# Point mutations in a minibinder against glutaredoxin

Target sequence (glutaredoxin): MSNLSSHVTVYSSNGCGYCAMAKKLLAGKGVTPTEINIDSDRGKMAEMMARSGRRTVPQIFIGEYHVGGFDDLLALDRQGRLEPML

Starting sequence of the 91-residue minibinder: PSKEEARKAVEEWGEKYIGELSDRDMAYIAFAIMYLLEPEEYDKKNYKRGMKIIKKYPILLALLSTDDDDILFEVALILVLVNIKIREAQQ

The two are predicted to dock like this:
Amino acid sequence: MSNLSSHVTVYSSNGCGYCAMAKKLLAGKGVTPTEINIDSDRGKMAEMMARSGRRTVPQIFIGEYHVGGFDDLLALDRQGRLEPML
Amino acid sequence: PSKEEARKAVEEWGEKYIGELSDRDMAYIAFAIMYLLEPEEYDKKNYKRGMKIIKKYPILLALLSTDDDDILFEVALILVLVNIKIREAQQ
């Protein structure tokens, strides 16, 4: 049942509605992600950009796999592909 | 309304009105819905910003006047999907 590769990370910022939706979607799957807030630390924003190639939040990772933003997470879920990765 | 009825209402609303709203406006709407779902977790200031936008659209306000959390979250999800579809069509 448990999957060591299912550690989920969400890069977020304050007041980010899509970040909140990502956390809620994951919570509905029984997952509480590690949230990395980029507003308080320029190093965390740089880290997100290096890992994802993107400048926007949210950015979601399952283990080392870059899911993308909320739209990418939602697409995986609607395709039935998200739950097996968790 | 059922999830399907809510989805259709949001899709019809979006086809007509999402072009008037920025991505930032849409993010504030999403945050306001999340505040309704989990008020102890989220900041009331951002909720008020989102509600100011929502109140301009009676259909959205009516859809969010429910205590069914599944409907609330479904509305939020469909808003994201419709926003993506409309933005892609404009490219």
């Amino acid at each position: 049942m448990s999957n060591l590769s299912s550690h989920v990370t969400v890069y977020s910022s304050n007041g980010c509605g899509y970040c909140a939706m990502a956390k809620k979607l994951l919570a509905g799957k029984g997952v509480t992600p590690t949230e990395i807030n980029i507003d308080s630390d320029r190093g965390k924003m740089a880290e997100m950009m290096a890992r994802s190639g993107r400048r926007t939040v949210p950015q979601i990772f399952i283990g080392e796999y870059h899911v993308g933003g909320f739209d990418d997470l939602l697409a995986l879920d609607r395709q039935g592909r998200l739950e097996p990765m968790l | 309304p059922s999830k399907e009825e809510a989805r259709k209402a949001v899709e019809e609303w979006g086809e007509k009105y999402i072009g008037e709203l920025s991505d930032r406006d849409m993010a504030y709407i999403a945050f306001a819905i999340m505040y309704l779902l989990e008020p102890e977790e989220y900041d009331k200031k951002n909720y008020k910003r989102g509600m100011k936008i929502i109140k301009k659209y009676p259909i959205l306000l009516a859809l969010l006047s429910t205590d069914d959390d599944d409907i609330l979250f479904e509305v939020a999800l469909i808003l994201v999907l419709v926003n993506i579809k409309i933005r892609e069509a404009q490219q």

The site on glutaredoxin was mostly helical. One side ran from the loop residues G15 and C16 into a helix bearing G17, Y18, A20, M21, K23, K24 and L25. The other comprised F70, D71, D72, L74, A75 and R78. The target thus offered a nonpolar surface around Y18, M21, F70 and L74, with both acidic and basic side chains nearby.

In the starting binder, A27, A30, F31 and M34 of helix 2 covered the target's G15 to K24 stretch, and the loop residue Y42 met target A20. Helix 5 contributed F73, A76, L77, V80, L81 and I84, which together spanned both sides of the site. All structures and effects were computed, with nothing measured in a laboratory.

1. The mutant with M to D at position 34 was estimated to have lower affinity for the target than the starting design. In helix 2, the methionine had lain against target A20, M21 and K24. The mutant could not be placed reliably on the target, so its contacts were unknown. A short, charged aspartate was probably a poor substitute for a long side chain covering mostly nonpolar atoms, even with a lysine nearby. M34 was retained.

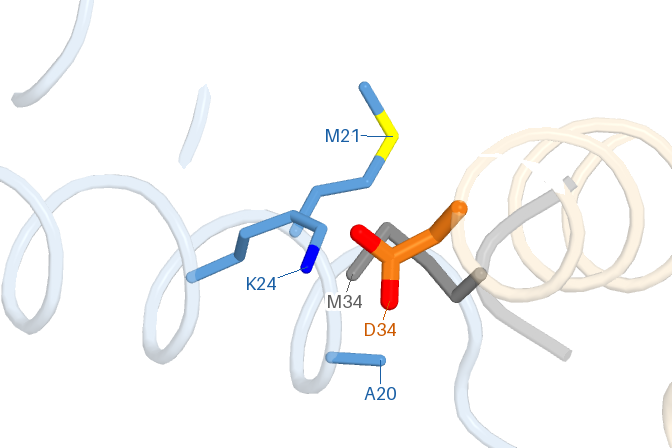
M to D at binder position 34 beside target A20, M21 and K24, with the old side chain in gray, the new one in orange and target residues in blue. These views use one predicted model apiece and draw its polar contacts as dashes; the description keeps to bonds found in a majority of the models.

2. For A to S at position 76, the predicted effect on binding was unfavorable. The alanine, in helix 5, had rested against target M21, and the serine mutant gave no dependable binding arrangement. Serine adds little volume, but its hydroxyl may have lacked a partner beside the methionine, and it favors a helix less than alanine does. The starting design remained the best design so far.

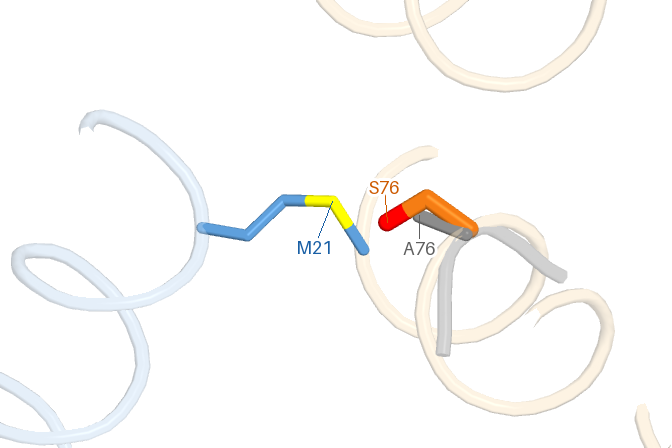
A to S at binder position 76, shown with target M21.

3. Evaluated computationally, I to R at position 84 appeared to be a large improvement in binding. The isoleucine in helix 5 had simply touched target D71. Arginine kept that contact, formed salt bridges with target D71 and D72, and made a hydrogen bond to the D71 backbone. Matching an acidic patch with a positive charge was the likely source of the gain. Elsewhere, binder E74 gained a salt bridge with target R78 and binder L77 reached target L74, while binder F31, A76 and V80 eased away from target G15, M21 and Y18, respectively. The mutation was carried forward.

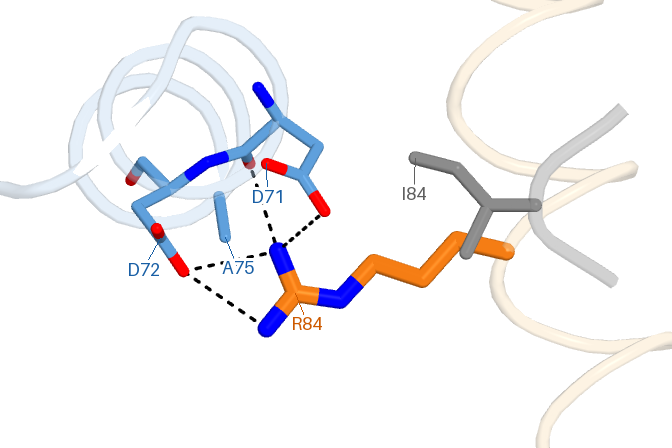
I to R at binder position 84, shown with target D71, D72 and A75.

4. Changing L to I at position 81 pushed predicted binding below that of the best design so far. Both side chains met target L74 and R78 from helix 5, and the mutant added a contact between binder L37 and target K24, so the contacts did not explain the decline. One possibility was that isoleucine, which branches next to the backbone, sat less comfortably in the helix. L81 was kept.

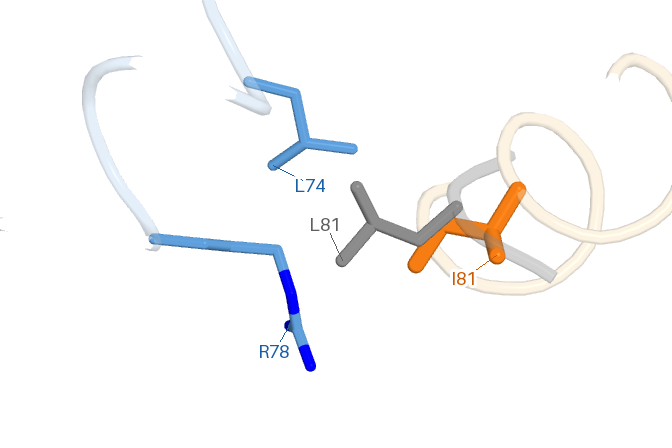
L to I at binder position 81, shown with target L74 and R78.

5. The affinity of the mutant with L to F at position 77 was estimated to be far lower than that of the best design so far. The leucine in helix 5 had fitted against target F70 and L74, whereas phenylalanine left the binder's placement uncertain. Both residues are nonpolar, which suggested that the larger, rigid ring was the wrong shape for this space. The mutation was dropped.

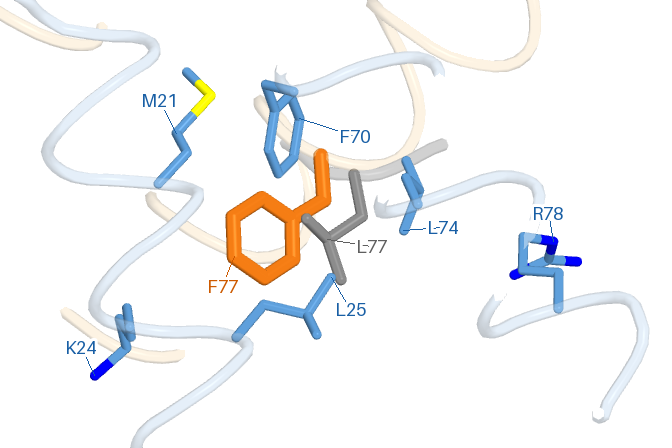
L to F at binder position 77, shown with target M21, K24, L25, F70, L74 and R78.

6. For A to Y at position 76, the computed verdict on binding was strongly unfavorable. In the best design so far, this helix 5 alanine only grazed target M21, and no trustworthy complex emerged with tyrosine. Light contact need not mean spare room, and a bulky ring here probably crowded the interface. A76 stayed in place.

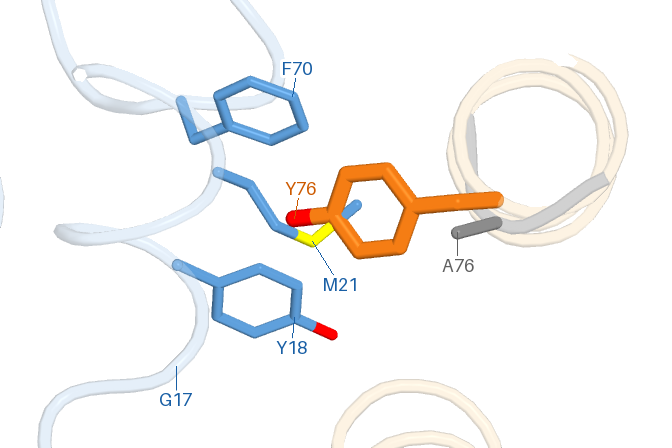
A to Y at binder position 76, with the mutant laid onto the earlier design's pose beside target G17, Y18, M21 and F70.

7. Checked in silico, E to Q at position 74 looked like a major setback for binding. The glutamate in helix 5 had formed a salt bridge with target R78, and the mutant had no well-defined position on the target. Glutamine has nearly the same size and shape but is neutral, which pointed to the negative charge as the useful feature. E74 was retained.

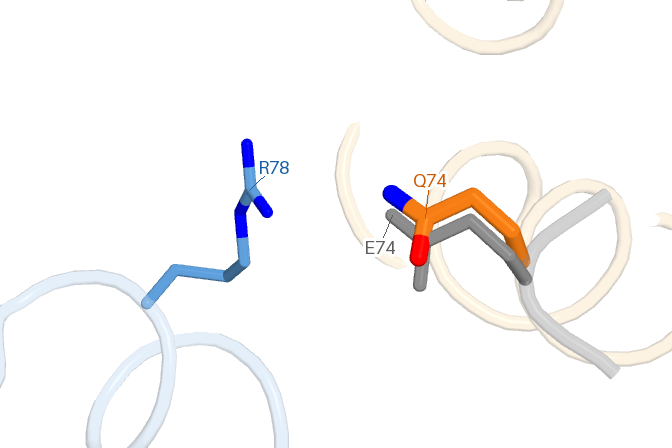
E to Q at binder position 74, shown with target R78.

8. Changing L to M at position 81 left predicted binding about where it was. Methionine lay against target L74 and R78, as leucine had, and binder A76 regained its contact with target M21. Together with the isoleucine result, this suggested that the position accepted nonpolar side chains without a branch next to the backbone. The best design so far kept L81.

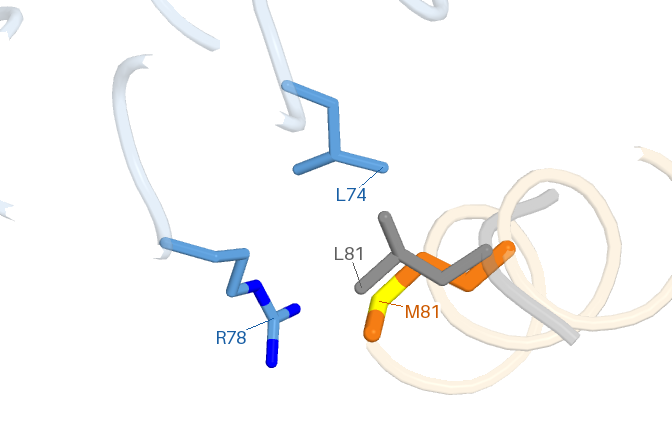
L to M at binder position 81, shown with target L74 and R78.

9. The mutant with R to Q at position 84 had a much lower estimated affinity than the best design so far. Glutamine still touched target D71, but it made neither the salt bridges with D71 and D72 nor the hydrogen bond to the D71 backbone. Since both isoleucine and glutamine fell well short of arginine, this patch appeared to reward a long, positively charged side chain. R84 was kept.

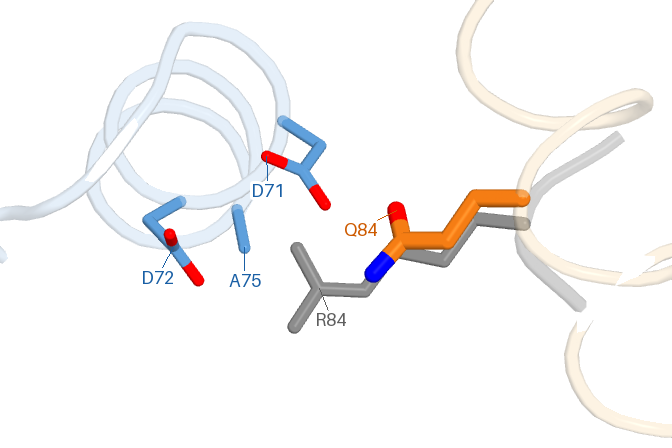
R to Q at binder position 84, shown with target D71, D72 and A75.

10. For V to Y at position 80, the modelled effect on binding was highly unfavorable. The valine in helix 5 had nestled against target F70, D71 and L74. Tyrosine kept F70 and D71, exchanged L74 for Y18, and formed hydrogen bonds to the side chain and backbone of D71. Binder L77 also reached target M21. However, binder A27 lost target Y18, binder L81 lost target R78, and binder R84 lost its hydrogen bond to the D71 backbone. The large ring seemed to have made its own contacts at the expense of those around it. V80 was retained.

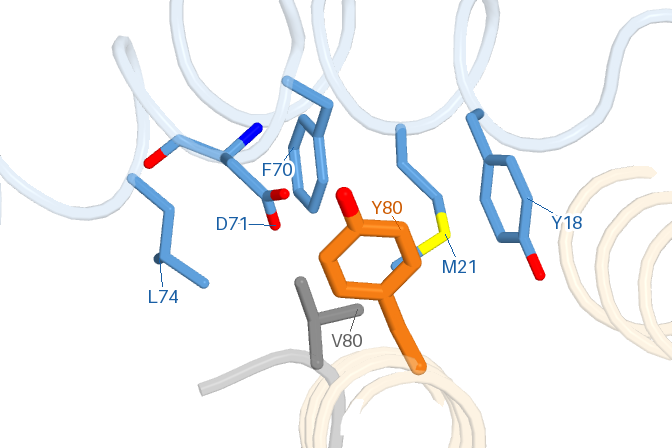
V to Y at binder position 80, shown with target Y18, M21, F70, D71 and L74.

11. In the calculations, F to N at position 31 came out as an improvement in binding. The phenylalanine in helix 2 had leaned on target G17 and Y18, whereas asparagine formed a hydrogen bond to the G17 backbone. Glycine leaves its backbone accessible, which plausibly suited a small polar partner. Binder M34, L37 and A76 also gained contacts with target G17, K24 and M21, respectively, consistent with closer seating once the ring was gone. N31 joined R84 in the best design so far.

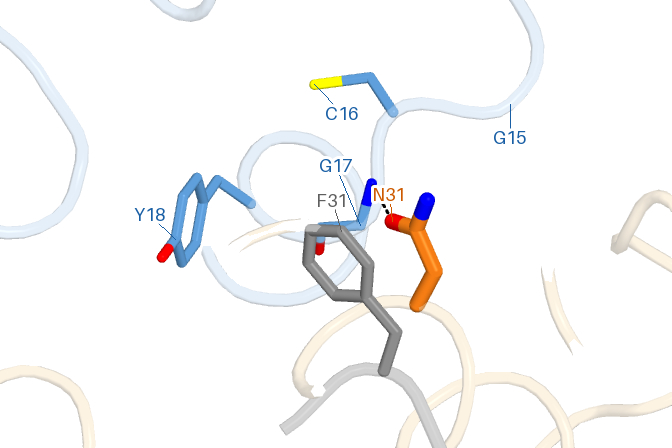
F to N at binder position 31, shown with target G15, C16, G17 and Y18.

12. Changing E to R at position 74 drove predicted binding sharply downward. The mutation removed the glutamate that had paired with target R78, and no reliable complex was obtained. Repulsion between the arginines may have contributed, although neutral glutamine had also fared badly here, making loss of the salt bridge the simplest shared explanation. E74 was kept.

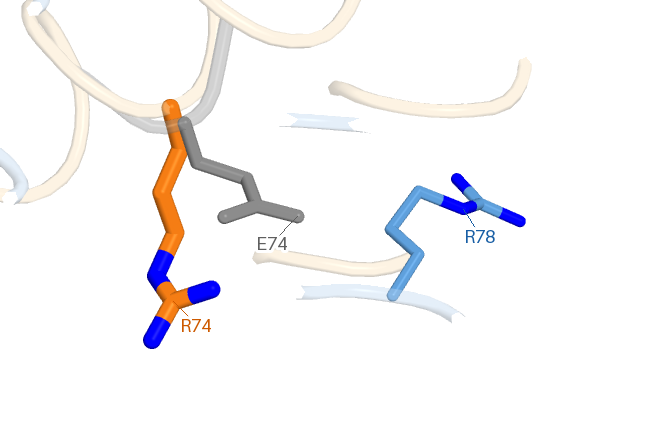
E to R at binder position 74, shown with target R78.

13. With M to I at position 26, affinity was estimated to be lower than that of the best design so far. Either residue made only glancing contact with target Y18 from helix 2, so the local contacts offered little explanation. Binder M34 did lose its contact with target G17, hinting at an indirect effect on how the helix sat. The mutation was not carried forward.

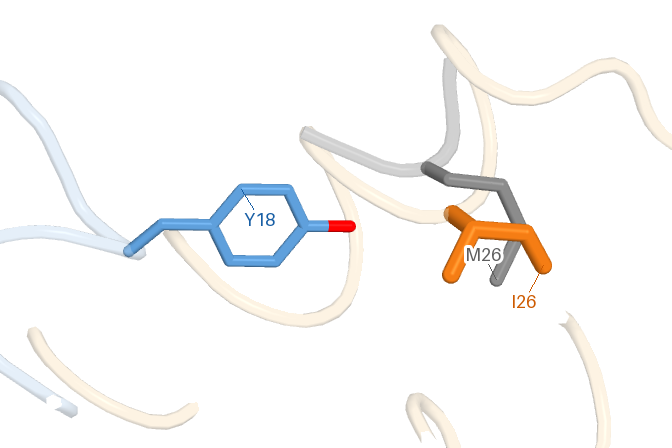
M to I at binder position 26, shown with target Y18.

14. For M to I at position 34, the binding prediction was strongly unfavorable. Methionine had stretched across target G17, A20 and M21, while isoleucine reached only M21. Binder A30 and V80 also lacked contact with target Y18 in the mutant, and binder A76 lost target M21. Nonpolar character alone was therefore unlikely to be enough, and the aspartate and isoleucine results both fitted a need for methionine's length and flexibility. M34 was retained.

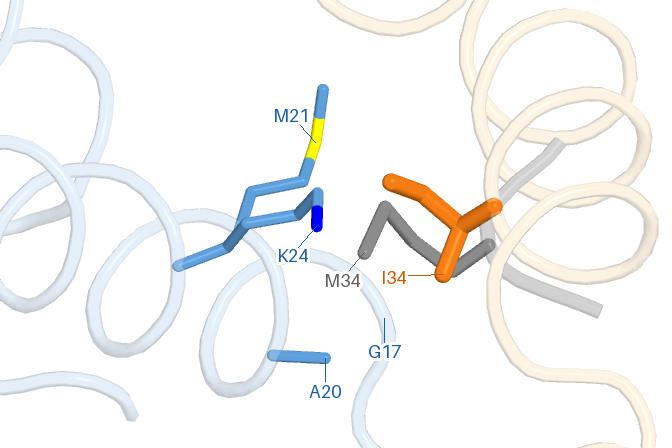
M to I at binder position 34, shown with target G17, A20, M21 and K24.

15. Modelled again, now in the design carrying N31, A to Y at position 76 amounted to a large loss in predicted binding. Here the alanine had been in direct contact with target M21, and the tyrosine mutant once more could not be positioned with confidence. With the serine result, this supported a preference for a small, nonpolar side chain. A76 was kept.

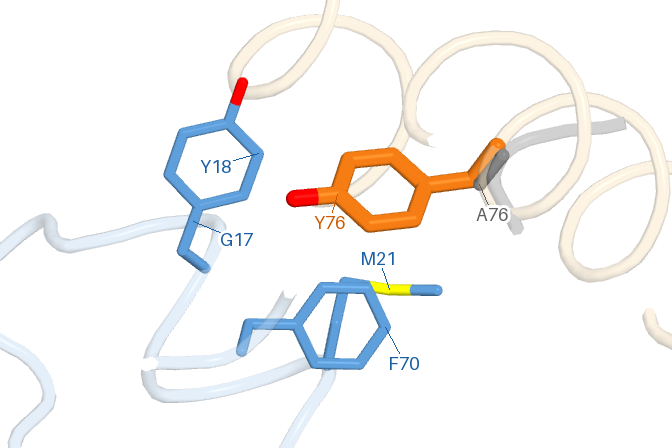
A to Y at binder position 76, shown with target G17, Y18, M21 and F70.

16. Changing L to I at position 77 moved computed binding downward. Isoleucine preserved the contacts with target F70 and L74, but the salt bridge between binder E74, about a helical turn away, and target R78 disappeared. The altered branching may have shifted the local geometry enough to separate that pair. As with phenylalanine, another nonpolar shape did not seem to replace leucine, and L77 stayed.

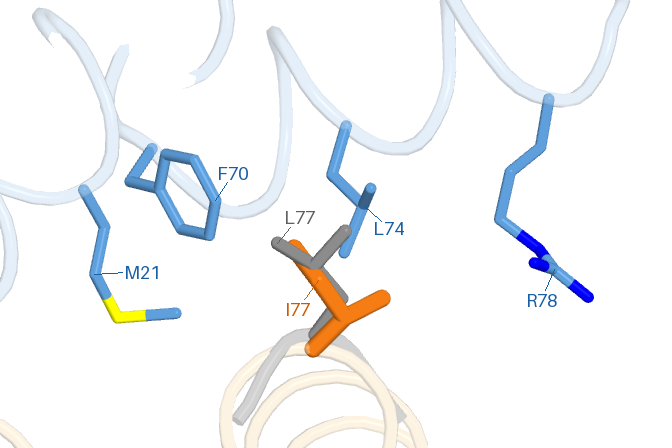
L to I at binder position 77, shown with target M21, F70, L74 and R78.

17. The mutant with Y to I at position 42 was estimated to have higher affinity than the best design so far. In the loop after helix 2, tyrosine had touched target A20, while isoleucine met target G15 instead. Binder E41 took over the A20 contact and formed a salt bridge with target K23. Binder E38 paired with target K24, which lost its contact with binder L37. The smaller side chain probably helped indirectly, by letting the loop bring its glutamates to the target's lysines. The mutation was carried forward.

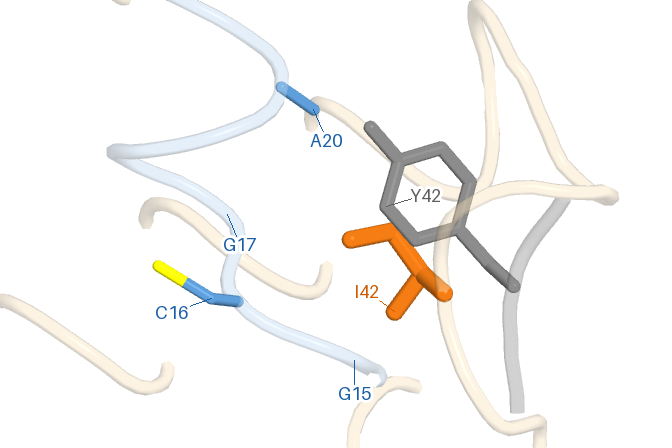
Y to I at binder position 42, shown with target G15, C16, G17 and A20.

The best design overall combined I to R at position 84, F to N at position 31 and Y to I at position 42. It was predicted to bind far better than the starting design, and its interface was modelled with confidence.

Final sequence: PSKEEARKAVEEWGEKYIGELSDRDMAYIANAIMYLLEPEEIDKKNYKRGMKIIKKYPILLALLSTDDDDILFEVALILVLVNRKIREAQQ

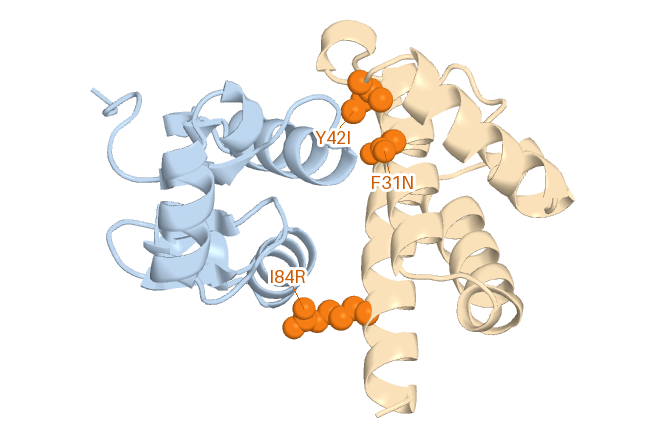
The whole final complex, with the target in pale blue, the binder in pale orange and the side chains that differ from the start as orange spheres.

Taken together, the predictions favored a closely fitted nonpolar center against target Y18, M21, F70 and L74. On the binder, this meant a long, flexible methionine at position 34, a small alanine at 76, leucine at 77, a compact valine at 80, and leucine or methionine at 81. Binder A27 and A30 covered target Y18, and binder F73 lay against target M21 and K24, although these positions were not varied.

Around that center, the predictions favored complementary polar groups: arginine at binder position 84 for target D71 and D72, glutamate at 74 for target R78, and asparagine at 31 for the backbone of target G17. Isoleucine was preferred to tyrosine at binder position 42, where it was accompanied by salt bridges from binder E38 and E41 to target K24 and K23. The binder changes they disfavored were aromatic rings at 76, 77 and 80, isoleucine at the helical positions 26, 34, 77 and 81, aspartate at 34, serine at 76, and loss of the matching charge at 74 or 84.